# Nanobody design against a bacterial DUF1330 domain-containing protein

Target sequence: MSTFVFATAEYTDKAEYNRYVELSTPIFMREGVKVLGNDETAKFSGIDGEKAILLEFRDQAHMRHFFALPDYQAAAKHRDAGAKMRMVTFRRMPAL

Starting nanobody sequence: EVQLVESGGGLVQAGGSLRLSCVASGIIVSKSALAWYRQPPGNERDWVATIYKSTTLYADSVKGRFTVSRDNAKNTLYLQMNSLEPEDTATYYCWDYWNDIWGQGTLVTVSS

This is the structural model for those sequences.
């Protein structure tokens, strides 16, 4: 079953965050990760953020593989330098 | 409406070269996250190459032989394929990541 990642970003250095986007986008494409949401206009209530991100992975194994990739981890250093990130992972409900 | 149209496929002998084109409408190629994929006969689609801004990535199997590029004036994505091998035989597709739109594909056949 699909695994979702929901994340929020609160920018601390947008140039560094944009560097992460440039480096990570081709990796997302190579690995077949779906970006279901990538929205700086999102409305926040009860949590802080400036951007909302929603990703879909084929399953949990695909998600774990992706986050362990060395080239992704290198790109993610720019993400962490450029934003305070919050993240939750959860599963798609089973099909009936 | 986003549309992608591939062309340039054909029959080529091993060691030969081809350049594939993907003409886009409804997007600006220079600002898009685009990729080439290929589907060998009877197999799933395999990733070939990706281009976004100044970053390109290539599958290990094509690295050094294939080059992805853009022509902004023609709003076209290219795949230059050199030193072709029989295992490069496939239908080649361009893909717009943000819109999840595929072209219809162009067939490349590499004979020995």
């Amino acid at each position: 079953m699909s695994t979702f990642v929901f994340a929020t970003a609160e920018y601390t250095d947008k140039a560094e965050y944009n560097r992460y986007v440039e480096l990570s986008t081709p990796i997302f494409m190579r690995e077949g990760v779906k970006v279901l949401g990538n929205d700086e206009t999102a409305k926040f209530s009860g949590i802080d953020g400036e951007k909302a991100i929603l990703l879909e992975f084929r399953d949990q194994a695909h998600m774990r593989h992706f986050f362990a990739l060395p080239d992704y981890q290198a790109a993610a250093k720019h993400r962490d330098a450029g934003a305070k990130m919050r993240m939750v992972t959860f599963r798609r409900m089973p099909a009936l | 409406e986003v549309q992608l149209v591939e062309s340039g496929g054909g029959l080529v002998q091993a060691g030969g070269s081809l350049r594939l084109s993907c003409v886009a409408s409804g997007i600006i190629v220079s600002k898009s996250a685009l990729a080439w994929y290929r589907q060998p006969p009877g197999n799933e689609r395999d990733w070939v190459a990706t281009i976004y801004k100044s970053t390109t990535l290539y599958a290990d199997s094509v690295k050094g032989r294939f080059t992805v590029s853009r022509d902004n004036a023609k709003n076209t994505l290219y795949l230059q394929m050199n030193s072709l091998e029989p295992e490069d035989t496939a239908t080649y597709y361009c893909w717009d990541y943000w819109n999840d739109i595929w072209g219809q594909g162009t067939l490349v056949t590499v004979s020995s």

The site is mainly a helical stretch of the target, from R19 to R30, together with loop residue V33 and strand residue V35. The nanobody starts with CDR2 lying along target V21 to I27, while CDR3 reaches target T25, F28, M29, V33 and V35. Numbering is sequential along each chain, not an antibody scheme.

All structures here are models, and every effect on binding is predicted from them rather than measured. Each round applies its swaps to the binder in the best design so far and is compared with that design.

## CDR2 along the target helix

Round 1 combines Y52->H and K53->N, and predicted binding is much weaker. Binder Y52 had covered target V21, E22, T25 and P26, with K53 resting against target E22. The variant cannot be placed reliably, so its contacts offer no explanation. The starting design stays.

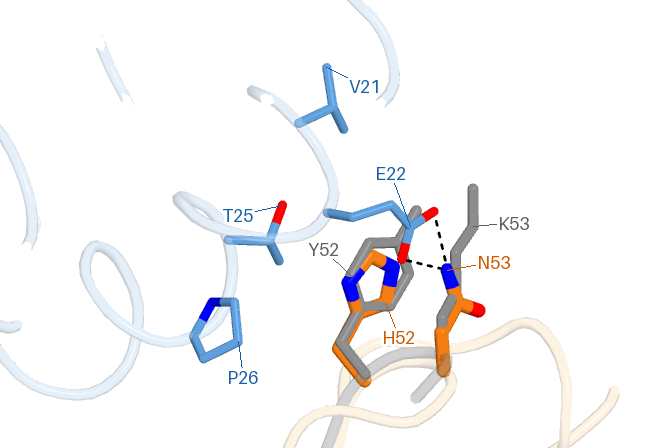
Y52->H and K53->N near target V21, E22, T25 and P26, with old side chains gray, new ones orange and target residues blue. In every panel, a dashed line is a polar contact in that particular model; some don't hold up in repeat predictions, and the text doesn't count them.

With Y52->F and T55->V in round 2, predicted affinity is higher. Binder F52 keeps the tyrosine's contacts, suggesting that the hydroxyl is dispensable. Binder T55 touched only target P26, whereas V55 also meets E22 and L23. Both swaps replace polar groups with surface that plausibly suits this partly nonpolar helix face. They share the credit and are carried forward.

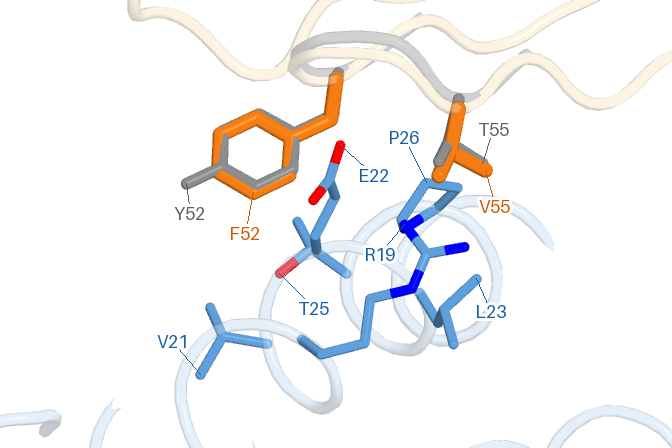
Y52->F and T55->V beside target V21, E22, L23, T25 and P26.

Round 3, V55->S with L57->Q, is strongly disfavored by the calculation. Binder S55 hydrogen-bonds to the backbone of target E22 but leaves L23 and P26. Binder Q57 keeps target P26 and trades the leucine's contact with I27 for a hydrogen bond to R30. The new bonds apparently do not repay the lost nonpolar packing.

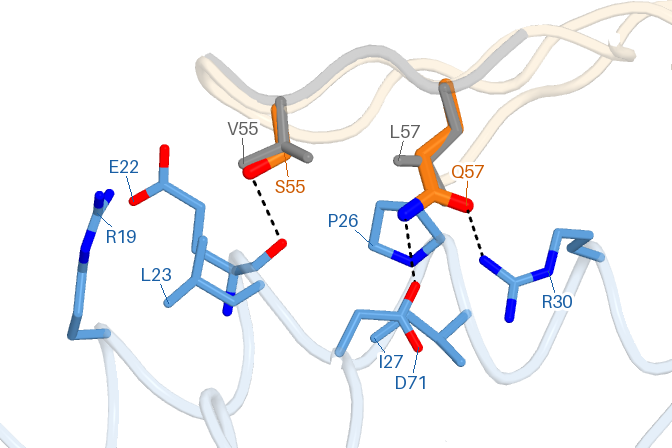
V55->S and L57->Q with target E22, L23, P26, I27 and R30.

## Around target M29 and E22

In round 4, A33->S and K53->R are predicted to weaken binding. Binder position 33, in CDR1, still touches target M29, and position 53 still touches target E22. The contact partners are unchanged and do not explain the loss.

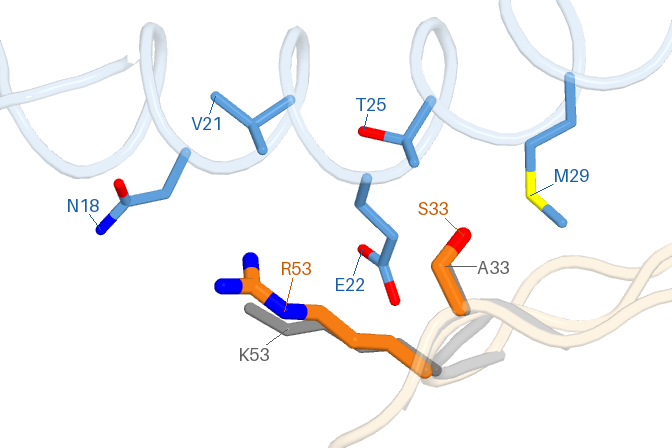
A33->S and K53->R near target E22, T25 and M29.

Predicted affinity is lower with S54->G and Y97->W in round 5. Binder G54 keeps its backbone hydrogen bond to target E22 but lacks the serine's side-chain bond. In CDR3, W97 reproduces the tyrosine's packing on target T25, F28, M29 and V35 and its bond to the V33 backbone, while binder W98 exchanges target T25 for N38. The missing hydroxyl or the bulkier ring could be responsible.

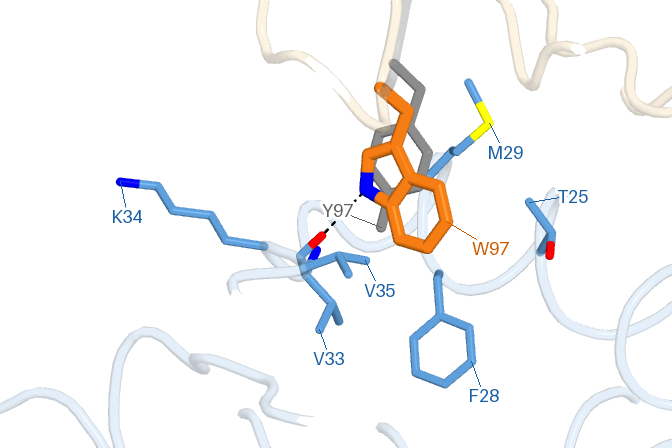
Y97->W among target T25, F28, M29, V33 and V35.

Round 6 brings A33->Y and L57->T, which are predicted to be very damaging. Binder A33 had sat against target M29, and L57 against P26 and I27. No dependable model of the complex emerges. Tyrosine may crowd the alanine's space and threonine offers less nonpolar surface, but both explanations are conjecture.

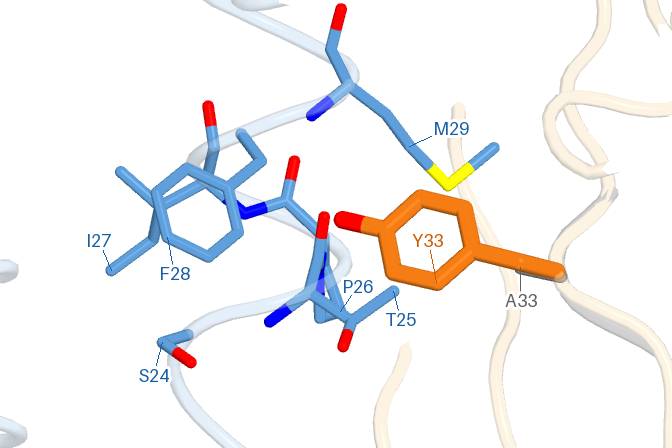
A33->Y, laid onto the earlier design's pose, near target T25, P26, F28 and M29.

## CDR2 between target V21 and R30

The calculation disfavors K53->A with L57->I in round 7. Binder A53 still touches target E22, and I57 keeps target P26 while exchanging I27 for R30. The unchanged binder S54 loses its hydrogen bonds to target E22. A small shift of the loop may be the cost, as may removing a positive charge beside the glutamate.

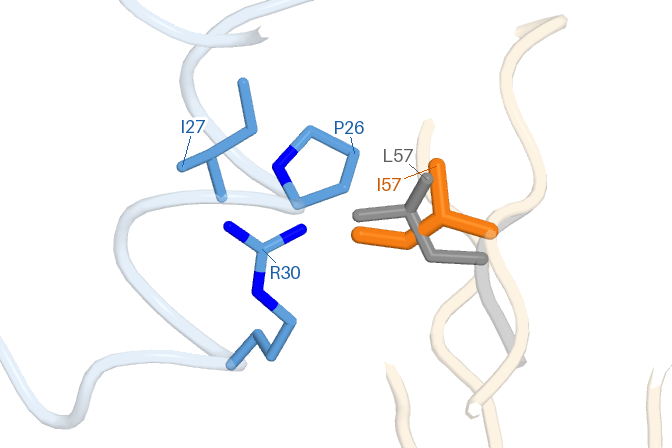
L57->I beside target P26, I27 and R30.

For S54->K and L57->Y in round 8, predicted binding is far weaker. Binder K54 has no lasting contact where serine was hydrogen-bonded to target E22, so an opposite charge does not guarantee a salt bridge. Binder Y57 retains only target P26. Binder W47 also loses target R30, and V55 loses target L23, suggesting that the larger side chains unsettle their neighbors.

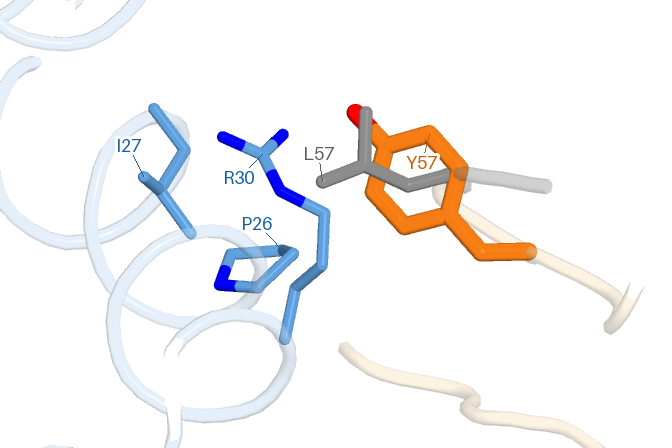
L57->Y beside target P26, I27 and R30.

Round 9 pairs F52->I with K53->G, and predicted affinity is much lower. Binder I52 misses target V21, which the ring reached, and G53 only grazes target E22. Binder A33 comes away from target M29, W47 from R30, and S54 loses its backbone bond to E22. Nonpolar character at 52 may not suffice without the ring's shape, though glycine could also loosen the loop.

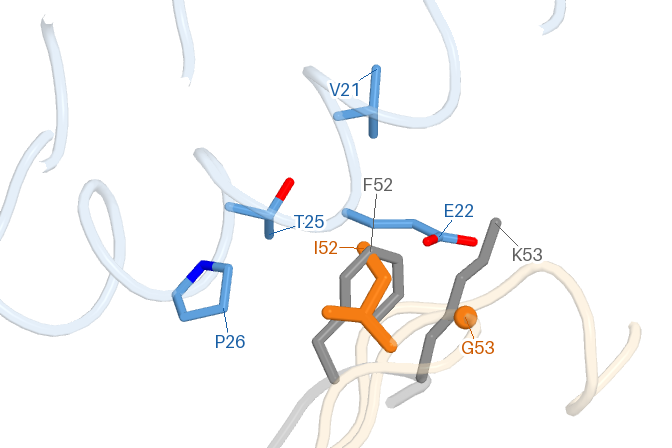
F52->I and K53->G facing target V21, E22, T25 and P26.

In round 10, I28->T and T50->I are predicted to be advantageous. Binder position 28, in CDR1, has no persistent target contact before or after. Binder I50 keeps the threonine's contacts with target P26 and M29 and adds R30, while binder L57 moves from target I27 to R30. Fuller nonpolar packing at 50 is the likelier cause, although neither swap is tested alone. Both join F52 and V55 in the best design so far.

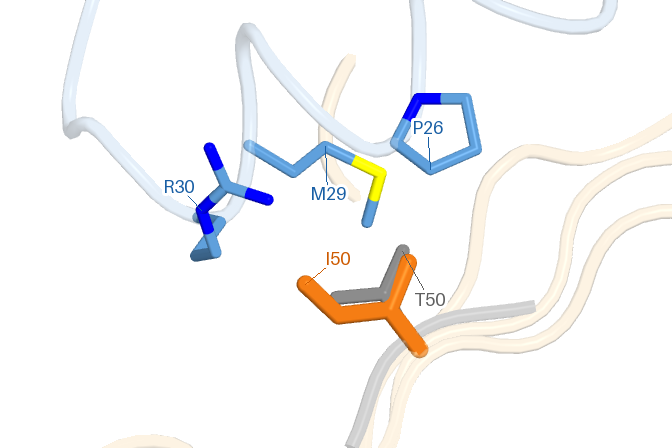
T50->I against target P26, M29 and R30.

Round 11, I50->L with F52->N, is predicted to weaken binding greatly. Binder L50 keeps target M29 and R30 but loses P26. Binder N52 hydrogen-bonds to the target E22 backbone and touches P26, giving up V21 and T25. Binder S54's backbone bond and V55's packing to target E22 go, as does L57's contact with target R30. Again, a new hydrogen bond seems poor compensation for broad packing.

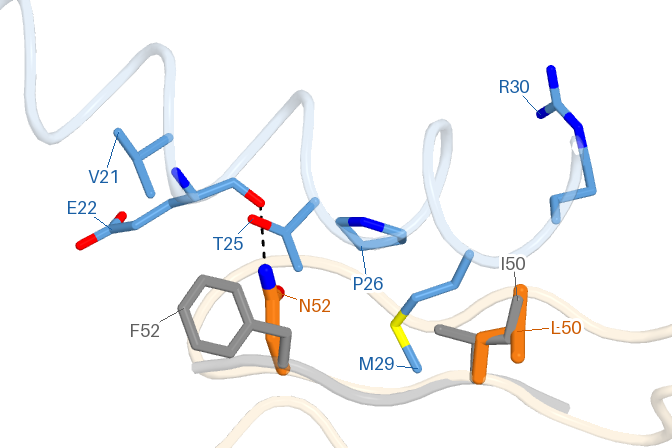
I50->L and F52->N with target V21, E22, T25, P26, M29 and R30.

## The CDR3 patch and CDR2

S54->I and Y97->E, in round 12, are heavily disfavored by the calculation. Binder I54 keeps only the backbone bond to target E22. Binder E97 touches just target M29, losing T25, F28, V35 and the bond to the V33 backbone, and binder W98 leaves target T25. A charged carboxylate is probably a poor match for this largely nonpolar patch.

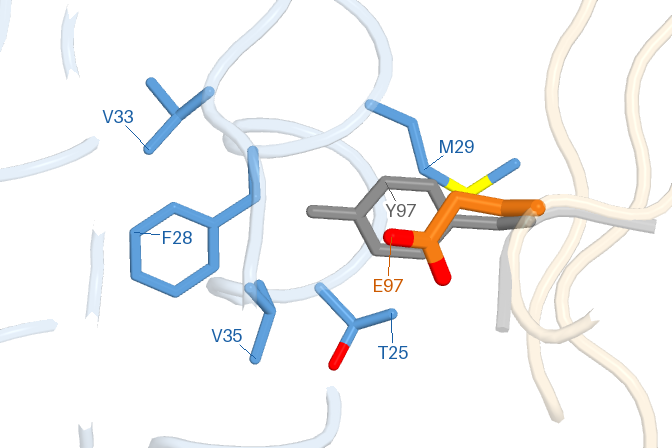
Y97->E near target T25, F28, M29, V33 and V35.

Predicted binding is much weaker in round 13, with F52->M and Y97->H. The swaps replace the binder rings that covered target V21 to P26 and the patch around target F28. The modelled placement is too uncertain to show which change matters more.

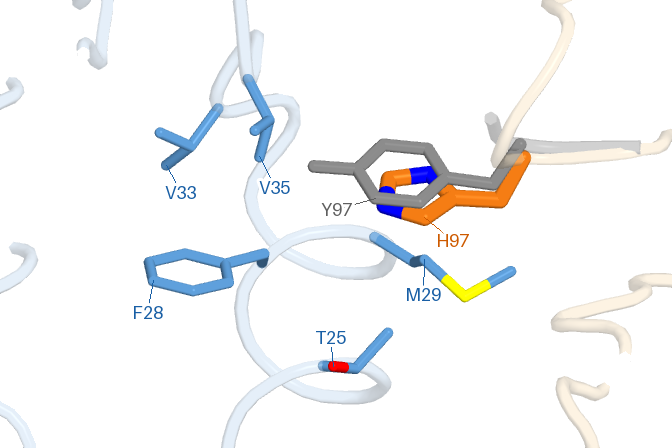
Y97->H, laid onto the earlier design's pose, near target T25, F28, M29, V33 and V35.

Round 14 combines S54->T with Y97->E, and predicted affinity is lower. Binder E97 again holds only target M29, and W98 again loses target T25. Binder T54 preserves the serine's hydrogen bonds and also packs against target E22, while L57 regains target I27. Only position 54 differs from round 12, so the smaller loss favors threonine over isoleucine there, probably because of its hydroxyl.

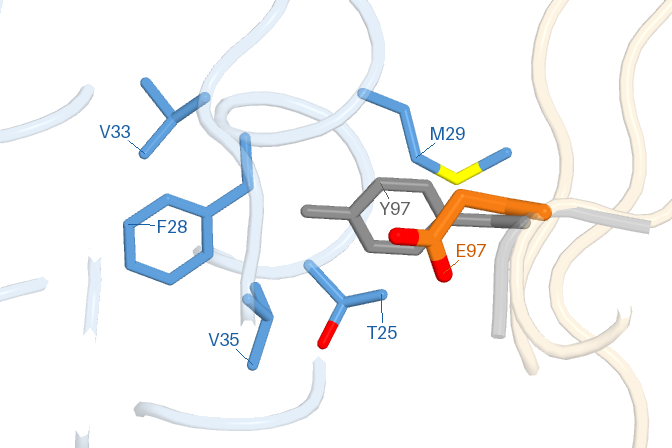
Y97->E beside target T25, F28, M29, V33 and V35.

## CDR1 beside CDR2

In round 15, A33->V and K53->R are predicted to be damaging. Binder V33 adds target T25 to M29, and R53 stays against target E22. Binder A35 gains target M29, but Y97 loses target T25 and L57 shifts from target R30 to I27. Valine may intrude on the tyrosine's space, although K53->R, shared with round 4, could account for both losses.

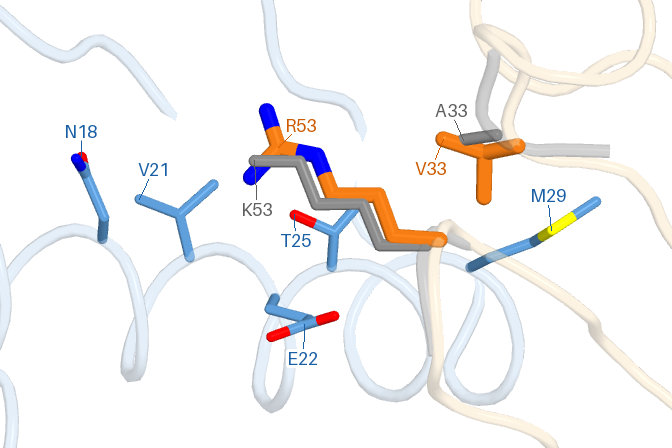
A33->V and K53->R near target E22, T25 and M29.

With F52->R and K53->D in round 16, predicted affinity is far lower. The complex has no trustworthy model. Chemically, the swaps put a charge where the binder's ring covered target V21, T25 and P26, and an acid beside target E22, either of which could be unfavorable.

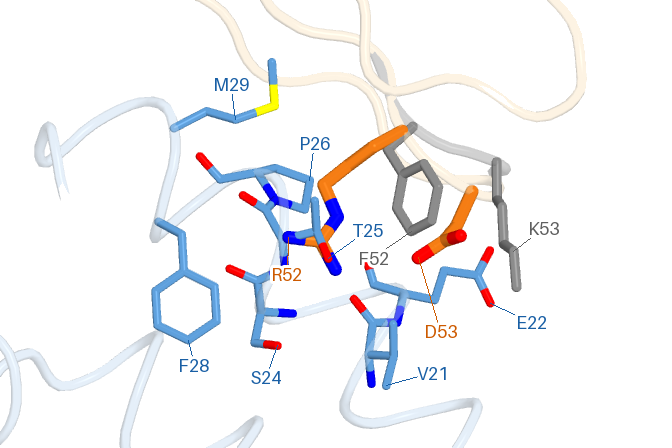
F52->R and K53->D, laid onto the earlier design's pose, near target V21, E22, T25 and P26.

Round 17, L34->R with F52->I, is predicted to weaken binding sharply. Binder L34 had only brushed target M29, while F52 lay across the helix. No reliable placement is found. Position 34 usually points into a nanobody's core, so arginine might disturb the fold, on top of the loss of the ring.

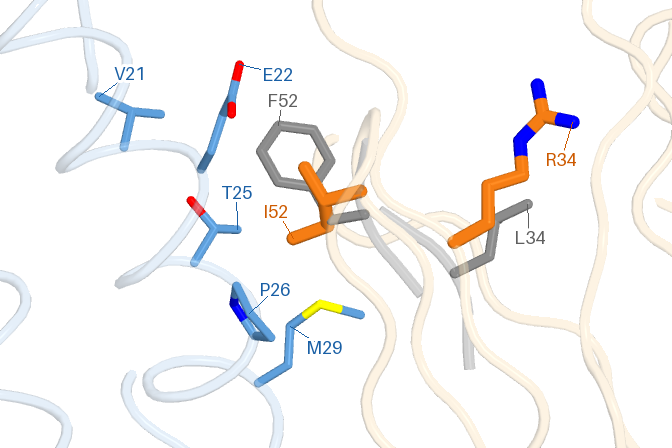
L34->R and F52->I near target V21, E22, T25, P26 and M29.

## The whole interface

The best design overall comes from round 10 and carries I28->T, T50->I, Y52->F and T55->V. Its predicted binding is much stronger than that of the starting nanobody, and its interface is modelled with confidence.

Final sequence: EVQLVESGGGLVQAGGSLRLSCVASGITVSKSALAWYRQPPGNERDWVAIIFKSVTLYADSVKGRFTVSRDNAKNTLYLQMNSLEPEDTATYYCWDYWNDIWGQGTLVTVSS

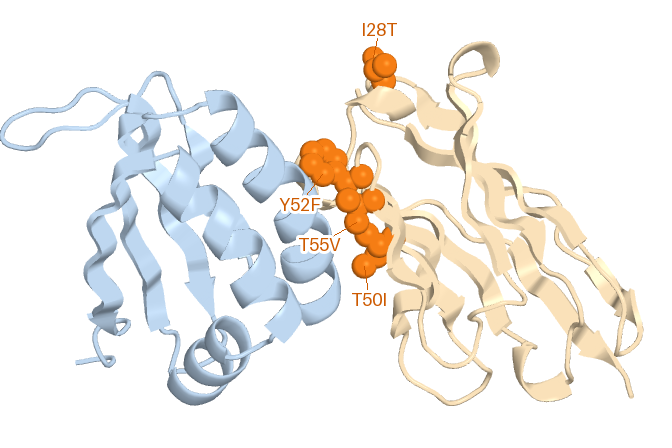
The final complex, with the target pale blue, the binder pale orange and side chains that differ from the start as orange spheres.

## What this target wants from a binder

The predictions favor nonpolar cover around target P26. In the binder, that means isoleucine at 50 reaching target M29 and R30, phenylalanine at 52 spanning V21 to P26, valine at 55 reaching L23, and leucine at 57. At target E22, they favor binder S54, hydrogen-bonding through backbone and hydroxyl, with K53 alongside.

The patch formed by target T25, F28, M29 and V35 is best served in these models by binder Y97, which also bonds to the target V33 backbone. Binder A33 and W95 complete the packing on target M29, with W47 on R30 and W98 on T25.

The calculations argue against replacing the rings at binder 52 and 97 with smaller or charged side chains, making 55 and 57 polar, removing the hydroxyl at 54, or enlarging 33. Because the swaps come in pairs, these preferences for single positions remain inferences.